Nanobody substitutions at a strand-and-loop site on a PhnB-like domain-containing protein

The target was a PhnB-like domain-containing protein from Eubacteriales, possibly a single domain of a longer chain: MITPFINFAGRCSEALAFYEKVLGGQDKRVMYYKDAPPNPDFPIPDNMKDYVLHAEMTICGTKVSFSDTQQDVVRGDMISLAINYPTADEVKDAFNRLKEDGEVLMELAPQFFSPMYGWVKDKFGIGWQIICQ
The binder was a 114-residue nanobody (VHH), and the first parent sequence was: QVQLVETGGGLVQPGGSLRLSCTASGFSIAGKLMTWYRQAPGKQRELVAVIFELQNFINYTDSVRGRFTISRDNTKNMVYLQMNSLKPEDTAVYYCNVLFNDSWGQGTQVTVSS

Structure prediction before any mutation:
């Protein structure tokens, strides 16, 4: 089984809230860096209290893992997540919600493989292909 | 089915050492956040140590820092807790777990007594 694992560099809590709102993400479980025992050599600054050590959320029936990594994150276009909806109206709704402050890679349109398809990079840089049959 | 089996507990004098082992089955520990907890009689279970190699994160509660070391062997699907300089206040049942798993194993009893 393959599990999507998305790393952010400080925006994980914001992204979790976004996916709950726009994709109906469910069963959110979060461990923040502040929930681990304190480290006296590297105390957690107040401005990092919402940094996520690890989280899980179910998005469209798939469990997705999330963290705020302490290392630099390089964003690219090689991998996107595909969401399958039963209807074209659901595709349109999800695409329009995901594209907010994002980048449209392919506009909503019928395609030879789907009655309605769109491809968007959301405001966090995550690529989403939204498709129906 | 997720299963975690703790072993290696026992009776030890203050200042002694023990090595706890946690054998995981039903899932791979690779890439998972693994923990040790302990529960003393009449107290709530408390987090003792965390290891999450994907974030280069290893941490300990203050009362054990410098004395306990968490480690893992992904090829054997095992997690360890090396406990040195043991004190009577370390007496507890020790449990390992994977993050967000709500089921607990039997644990292993550690008793530090003269």
């Amino acid at each position: 089984m393959i599990t999507p694992f998305i790393n952010f560099a400080g925006r994980c809590s914001e992204a979790l809230a976004f996916y709950e709102k726009v994709l109906g993400g469910q069963d959110k479980r979060v461990m923040y860096y502040k929930d681990a025992p304190p480290n006296p050599d590297f105390p957690i600054p107040d401005n990092m209290k919402d940094y996520v050590l690890h989280a899980e959320m179910t998005i469209c029936g798939t469990k997705v893992s999330f963290s705020d990594t302490q290392q630099d994150v390089v964003r690219g276009d090689m991998i996107s997540l595909a969401i399958n909806y039963p209807t074209a109206d659901e595709v349109k709704d999800a695409f329009n919600r995901l594209k907010e402050d994002g980048e449209v890679l392919m506009e909503l349109a019928p395609q030879f493989f789907s009655p309605m398809y769109g491809w968007v990079k959301d405001k966090f840089g995550i690529g989403w292909q939204i498709i129906c049959q | 089915q997720v299963q975690l089996v703790e072993t290696g507990g026992g009776l030890v004098q203050p200042g002694g050492s023990l090595r706890l082992s946690c054998t995981a089955s039903g899932f791979s520990i690779a890439g998972k956040l693994m923990t040790w907890y302990r529960q003393a009689p009449g107290k709530q279970r408390e987090l003792v140590a965390v290891i999450f190699e994907l974030q280069n994160f290893i941490n300990y509660t203050d009362s054990v820092r410098g004395r306990f070391t968490i480690s893992r062997d992904n090829t054997k699907n095992m997690v360890y807790l090396q406990m040195n300089s043991l004190k009577p206040e370390d007496t507890a049942v020790y449990y390992c777990n994977v993050l967000f798993n709500d089921s607990w194993g039997q644990g292993t009893q550690v008793t530090v007594s003269s």

Residues were numbered sequentially along each chain, not by an antibody scheme. All structures and outcomes described here were computed, and none was measured in the laboratory.

The modelled site joined two kinds of surface on the target. One was a strand face with Phe5, Asn7, Arg29, Val30, Met31, Leu53, His54, Ala55, Glu56 and Thr69. The other was a proline-rich loop, Ala36 to Asn39, with Tyr33 in a helix nearby. In the binder, CDR2 supplied most of the contacts. Phe52, Leu54 and Gln55 lay against the strands, while Phe57 and Asn59 reached towards the loop. Leu33 in CDR1 and Leu99 in CDR3 both met Met31, Phe100 in CDR3 covered the stretch from Arg29 to Glu56, and Asp102 formed a salt bridge with Arg29. Framework residues Leu47, Thr61 and Arg65 bordered the prolines.

The first candidate carried aspartate in place of Phe52, a CDR2 residue that rested against target Phe5, Leu53 and His54. It was inferior by the score, and the parent sequence was retained. Asp52 made no lasting contact with the target, although the neighbouring Glu53 of the binder gained contacts with Phe5 and His54. A small, charged side chain probably could not replace the nonpolar contact of an aromatic ring.

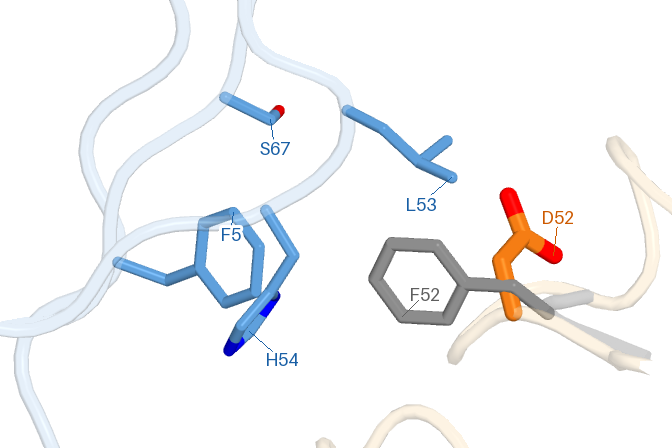
Aspartate in place of Phe52 (old side chain gray, new one orange), with target residues Phe5, Leu53, His54 and Ser67 in blue. These views use one predicted model apiece and draw its polar contacts as dashes; only those that persist from model to model count as bonds in the text.

The next candidate had isoleucine in place of Leu33, the CDR1 residue in contact with target Met31 and Leu53. By the score this substitution was inferior, and the parent sequence did not change. Ile33 kept Leu53 and gained His54 but lost Met31. The two side chains are equally nonpolar, so the difference in shape may have mattered.

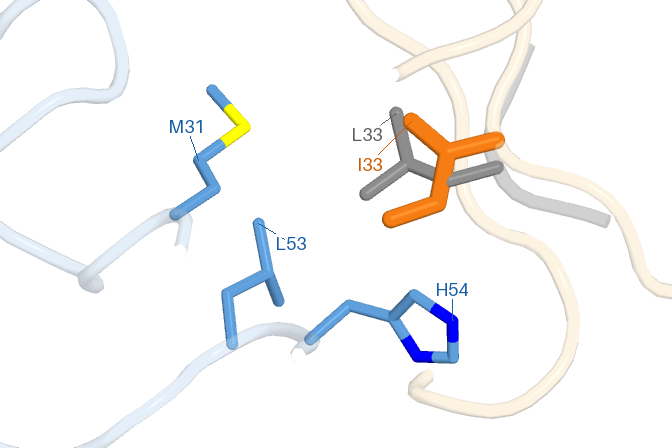
Isoleucine in place of Leu33, with target residues Met31, Leu53 and His54.

Two CDR2 substitutions were then combined: tyrosine in place of Phe52, and arginine in place of Gln55. Phe52 had the contacts already described, while Gln55 hydrogen-bonded to target Asn7 and Thr69 and lay against Leu53 and Thr69. This candidate was superior by the score and became the new parent sequence. Tyr52 kept Leu53 and His54 and added a hydrogen bond to His54. Arg55 bonded to Asn7, Ser67 and the backbone of Asp68, and still touched Leu53 and Thr69. The added polar contacts may have helped, but the two substitutions were not separated.

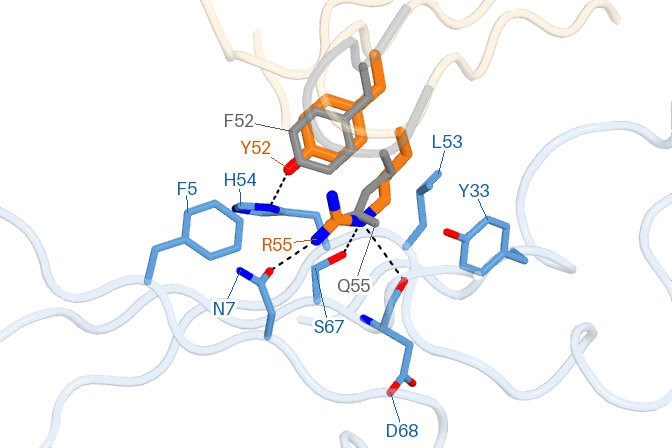
Arginine in place of Gln55 and tyrosine in place of Phe52, with target residues including Asn7, Leu53, His54, Ser67 and Asp68.

From this parent sequence, a candidate combined histidine in place of Arg55 with aspartate in place of Phe100. Arg55 held the polar contacts just listed, and Phe100 lay across target Arg29, Val30, His54, Ala55 and Glu56. The pair was far inferior by the score, so neither substitution was kept. The model did not place this variant reliably, which leaves no new contacts to interpret and no way to divide the loss.

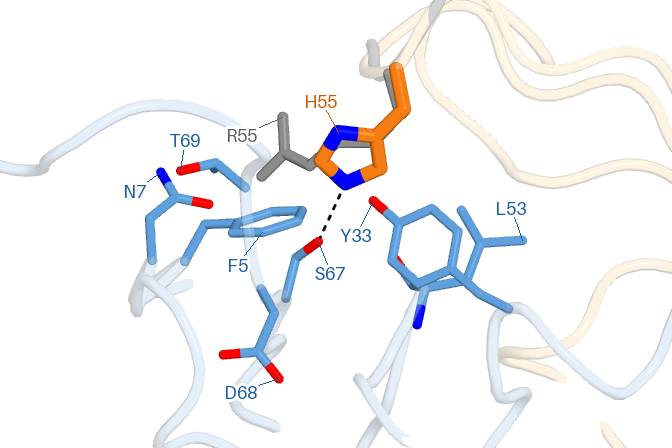
Histidine in place of Arg55, with target residues including Asn7, Leu53, Ser67, Asp68 and Thr69.

Aspartate in place of Phe100 was also examined alone, against the same set of Phe100 contacts. Again the candidate was far inferior by the score, and the parent sequence stood. Asp100 sat close to Glu56, and its backbone hydrogen-bonded to target Lys63. The loss of an aromatic surface and the repulsion expected between two negative charges offer a likely explanation.

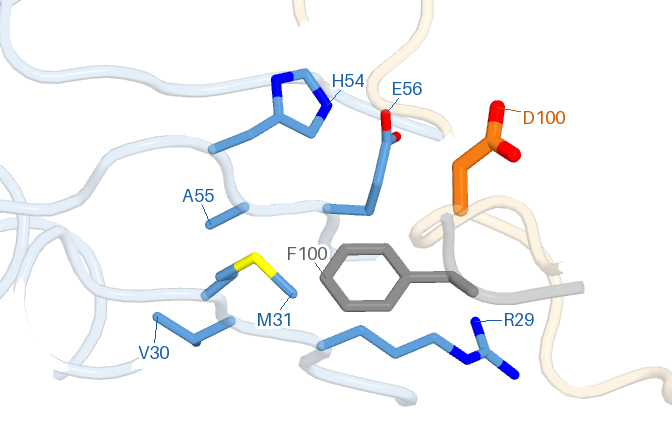
Aspartate in place of Phe100, with target residues Arg29, Val30, Met31, His54, Ala55 and Glu56.

Another pair placed tyrosine at Arg55 and asparagine at Asp102. Arg55 was bonded to Asn7, Ser67 and the Asp68 backbone, and Asp102 was paired with target Arg29. The candidate proved far inferior by the score and was not carried forward. Tyr55 kept a hydrogen bond to Ser67 and contacts with Leu53 and Thr69 but lost Asn7, while Asn102 made only slight contact with Arg29. Asparagine has no charge with which to form the salt bridge, though the share of each substitution remained unknown.

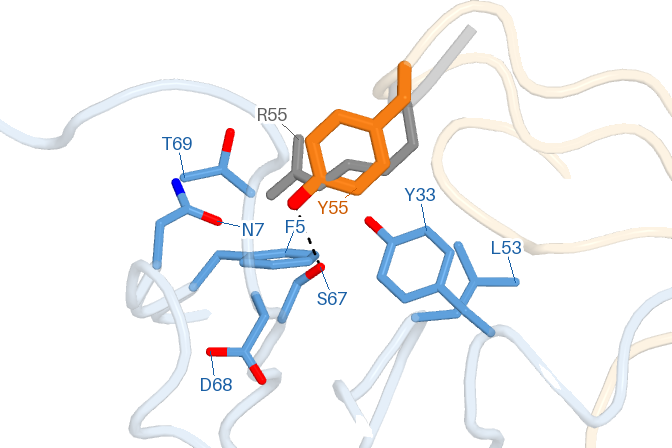
Tyrosine in place of Arg55, with target residues including Asn7, Leu53, Ser67, Asp68 and Thr69.

Alanine in place of Asn59 followed. Asn59, near the end of CDR2, hydrogen-bonded to the backbone of target Pro37. This candidate was superior by the score and became the parent sequence. Ala59 gave up that bond but rested against Pro37, the backbone of Ile58 gained a hydrogen bond to Asn39, and Phe100 reached Met31. A small nonpolar side chain may suit the proline surface better, although a lost hydrogen bond alone would not have suggested a gain.

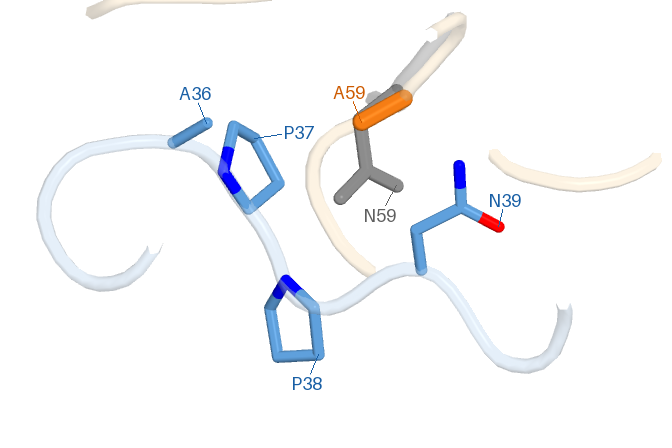
Alanine in place of Asn59, with target residues Ala36, Pro37, Pro38 and Asn39.

The same position was then enlarged, with leucine in place of Ala59 and its contact with Pro37. The result was far inferior by the score, and Ala59 stayed. Leu59 touched both Pro37 and Asn39, yet contacts were lost elsewhere: Leu33 with Met31, Arg55 with Asn7, and Phe57 with Tyr33. The extra bulk probably disturbed the neighbouring fit.

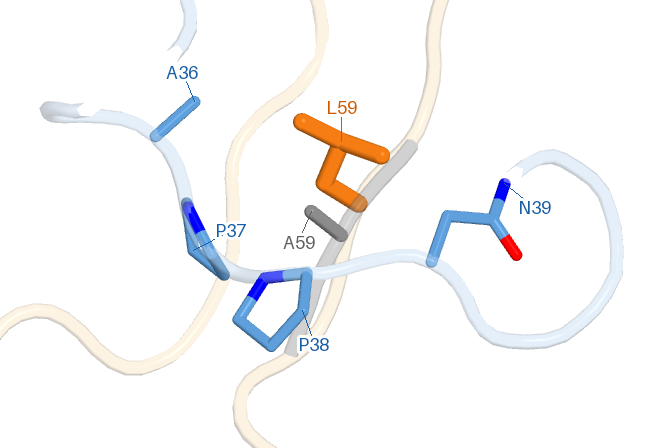
Leucine in place of Ala59, with target residues Ala36, Pro37, Pro38 and Asn39.

A further candidate joined glycine in place of Ala59, which touched Pro37, to asparagine in place of Asp102, the partner of Arg29. It was far inferior by the score, leaving the parent sequence as it was. Gly59 only grazed Ala36 and Pro37, Asn102 hardly met Arg29, and Phe100 lost Met31. Both a missing side chain and a missing charge could have contributed, and the pair does not show which counted more.

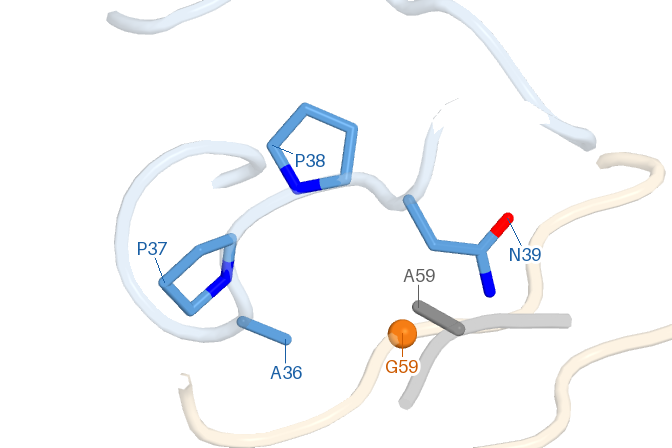
Glycine in place of Ala59, with target residues Ala36, Pro37, Pro38 and Asn39.

Two aromatic residues were replaced together, with arginine at Phe57 and asparagine at Phe100. Phe57 touched target Tyr33, Ala36, Phe42 and Leu53, and Phe100 spanned Arg29 to Met31 and His54 to Glu56. By the score the candidate was far inferior, and both phenylalanines were retained. No dependable placement was obtained. Exchanging two large nonpolar surfaces for polar ones is a plausible cause, but the effects were not isolated.

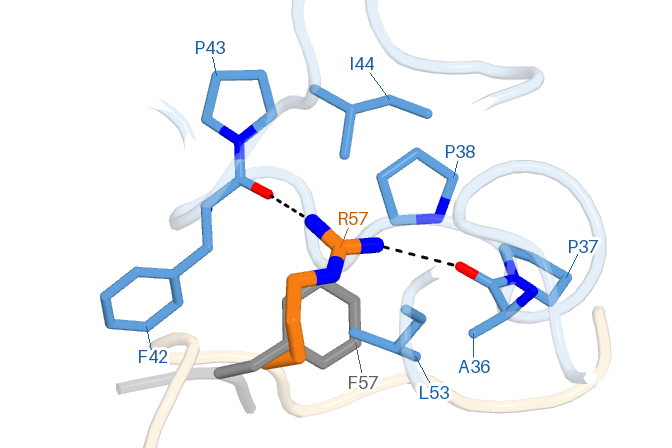
Arginine in place of Phe57, with target residues including Ala36, Pro37, Phe42, Ile44 and Leu53.

Alanine in place of Val50 was paired with glutamine in place of Arg55. Val50 had only slight contact with Met31, Ala36 and Pro37, whereas Arg55 bonded to Asn7 and Ser67 and touched Leu53 and Thr69. The outcome was far inferior by the score, with no change to the parent sequence. Ala50 lost its contacts, and Gln55 kept Leu53 and Thr69 but not the bonds to Asn7 and Ser67, its backbone bonding to Gln70 instead. The shorter, uncharged glutamine may have reached less of the polar surface, but Val50 had changed as well.

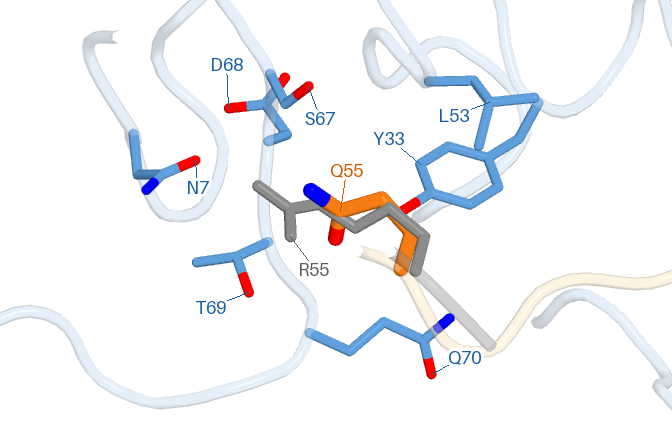
Glutamine in place of Arg55, with target residues including Asn7, Leu53, Ser67, Thr69 and Gln70.

Leucine in place of Phe57 tested that position alone, where the ring met Tyr33, Ala36, Phe42 and Leu53. This candidate was inferior by the score and was set aside. Leu57 held Ala36 and Leu53 but lost Tyr33 and Phe42, which suggests that a nonpolar side chain without the aromatic ring covered too little of the pocket.

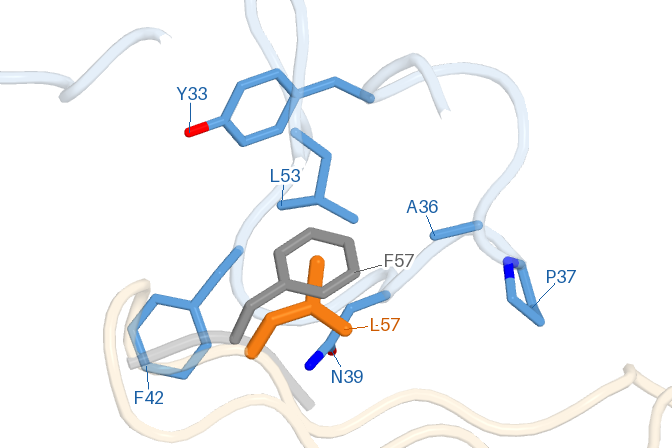
Leucine in place of Phe57, with target residues including Tyr33, Ala36, Phe42 and Leu53.

Next, glutamate replaced Arg55 and threonine replaced Ile58. Arg55 had its bonds to Asn7 and Ser67, and Ile58 bonded through its backbone to Asn39. The pair was inferior by the score, and the parent sequence was kept. Thr58 preserved the backbone bond. Glu55 bonded to Thr69 and Gln70 but lost Asn7 and Ser67. Reversing the charge near Asp68 may have been unfavourable, though a contribution from Thr58 cannot be excluded.

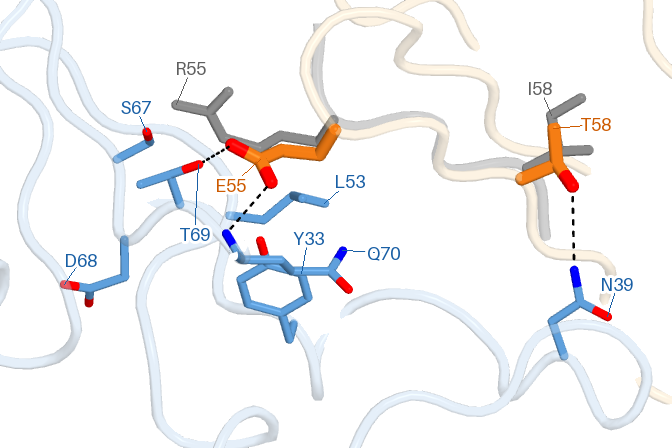
Glutamate in place of Arg55 and threonine in place of Ile58, with target residues including Asn39, Ser67, Asp68, Thr69 and Gln70.

Valine in place of Leu54 altered a CDR2 residue whose listed contact was target Phe5. The candidate was equivalent to the parent sequence by the score and did not displace it. Val54 still touched Phe5, consistent with a site that accepts either nonpolar side chain.

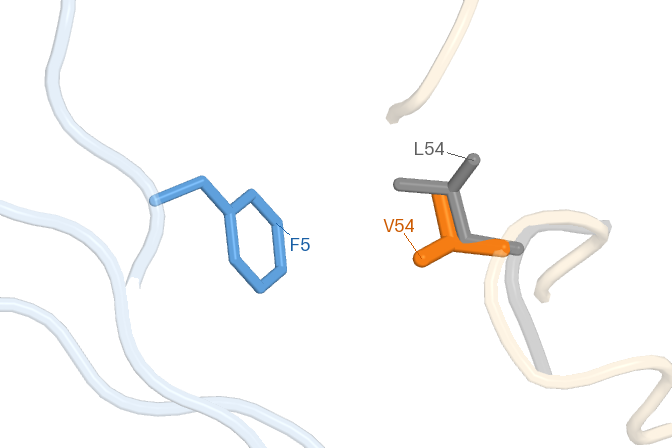
Valine in place of Leu54, with target residue Phe5.

Phenylalanine in place of Asp102 removed the salt bridge with Arg29. It was far inferior by the score, so Asp102 remained. Phe102 lay against Arg29, and Phe100 lost Met31. Contact with Arg29 evidently did not make up for the lost negative charge in the prediction.

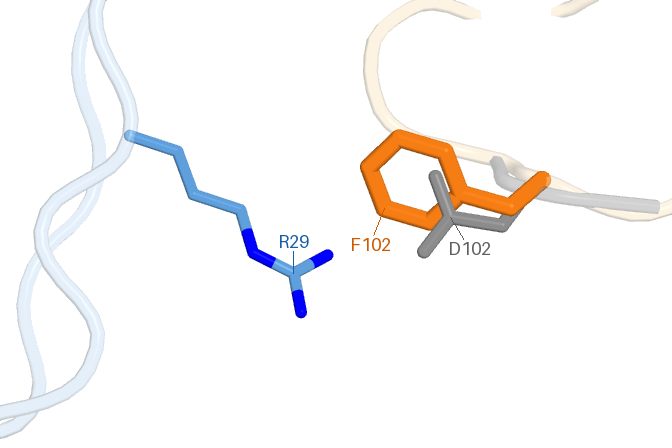
Phenylalanine in place of Asp102, with target residue Arg29.

One candidate set lysine at Leu33, which touched Met31 and Leu53, and phenylalanine at Arg55, with its bonds to Asn7 and Ser67. It was far inferior by the score, and neither substitution was adopted. The modelled placement was too uncertain to read. A charge on a nonpolar patch and the loss of a polar side chain could each have been harmful, and they were not separated.

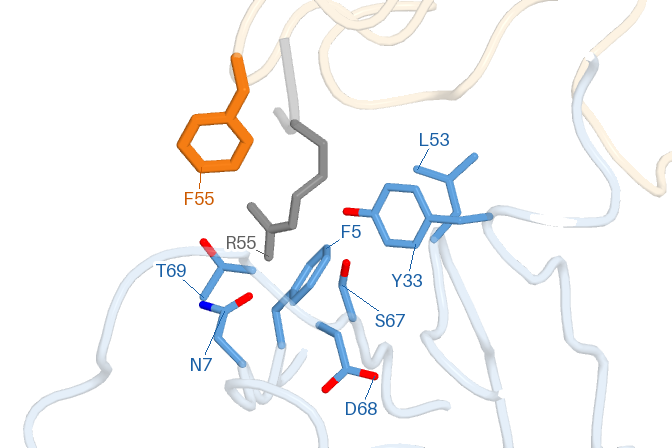
Phenylalanine in place of Arg55, laid onto the pose of the earlier design, with target residues including Asn7, Leu53, Ser67, Asp68 and Thr69.

Valine in place of Ile58 was combined with asparagine in place of Asp102. Ile58 bonded to Asn39 through its backbone, and Asp102 to Arg29 through the salt bridge. The combination was inferior by the score, and the parent sequence held. Val58 kept its backbone bond, whereas Asn102 had no lasting contact. The lost charge is the likelier cause, but this remains an inference.

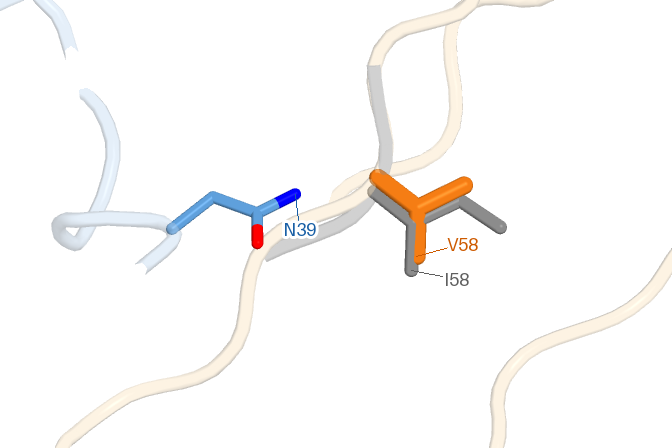
Valine in place of Ile58, with target residue Asn39.

In CDR3, glutamine replaced Leu99 and tryptophan replaced Phe100. Leu99 met Met31 and His54, and Phe100 covered Arg29, Val30, Met31, His54, Ala55 and Glu56. This candidate was far inferior by the score and was not adopted. Gln99 bonded to Glu56 but lost Met31. Trp100 kept Arg29, Val30, Met31 and His54 but lost Ala55 and Glu56. The larger ring may have fitted less well, though the polar change at position 99 occurred alongside it.

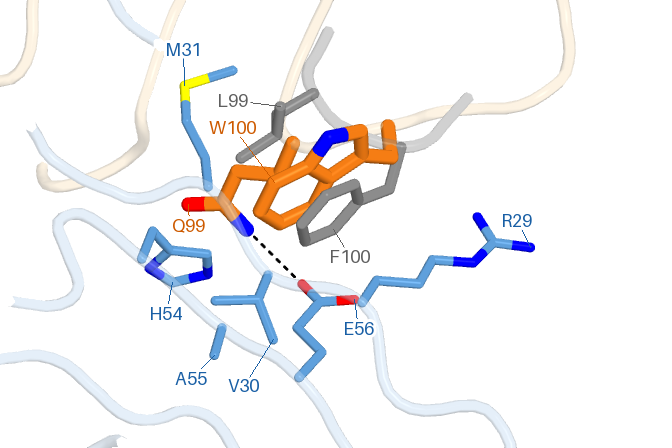
Tryptophan in place of Phe100 and glutamine in place of Leu99, with target residues Arg29, Val30, Met31, His54, Ala55 and Glu56.

The best design overall was therefore the parent sequence carrying Tyr52, Arg55 and Ala59, which was far superior by the score to the starting nanobody: QVQLVETGGGLVQPGGSLRLSCTASGFSIAGKLMTWYRQAPGKQRELVAVIYELRNFIAYTDSVRGRFTISRDNTKNMVYLQMNSLKPEDTAVYYCNVLFNDSWGQGTQVTVSS

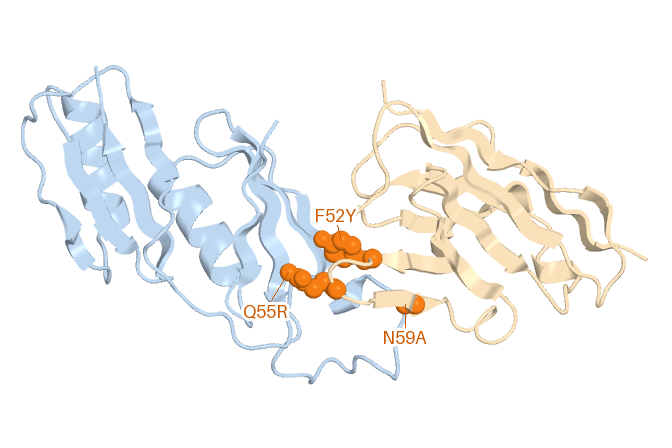
The whole final complex, with the target in pale blue, the binder in pale orange, and the side chains that differ from the start shown as orange spheres.

For this target, the predictions favor a binder that sets nonpolar side chains against the strands and loop and places a few polar groups at defined points. Phe100 appeared central: aspartate alone brought a large loss, and no replacement tried there, alone or in a pair, did well. Phe57 should stay aromatic, since leucine lost ground. Leucine was preferred to isoleucine at position 33, and position 54 accepted leucine or valine opposite Phe5. Leu99 is best kept nonpolar, although its only replacement was tested alongside another.

Among the polar positions, Asp102 should keep its negative charge opposite Arg29. Phenylalanine alone was much worse there, and every pair containing asparagine also fell short. Tyr52 and Arg55 were favored together over phenylalanine and glutamine, so their separate value is unknown, but aspartate at position 52 was unfavorable by itself. Later replacements of Arg55 all accompanied other changes, which makes the preference for arginine probable rather than established. Position 59, beside Pro37, favored small alanine over asparagine and leucine, while glycine was not tested alone. The backbone contact of residue 58 with Asn39 survived both changes of its side chain, whose own importance remains unclear. The features to avoid are negative charge near Glu56, added bulk at position 59, and loss of the charge that pairs with Arg29.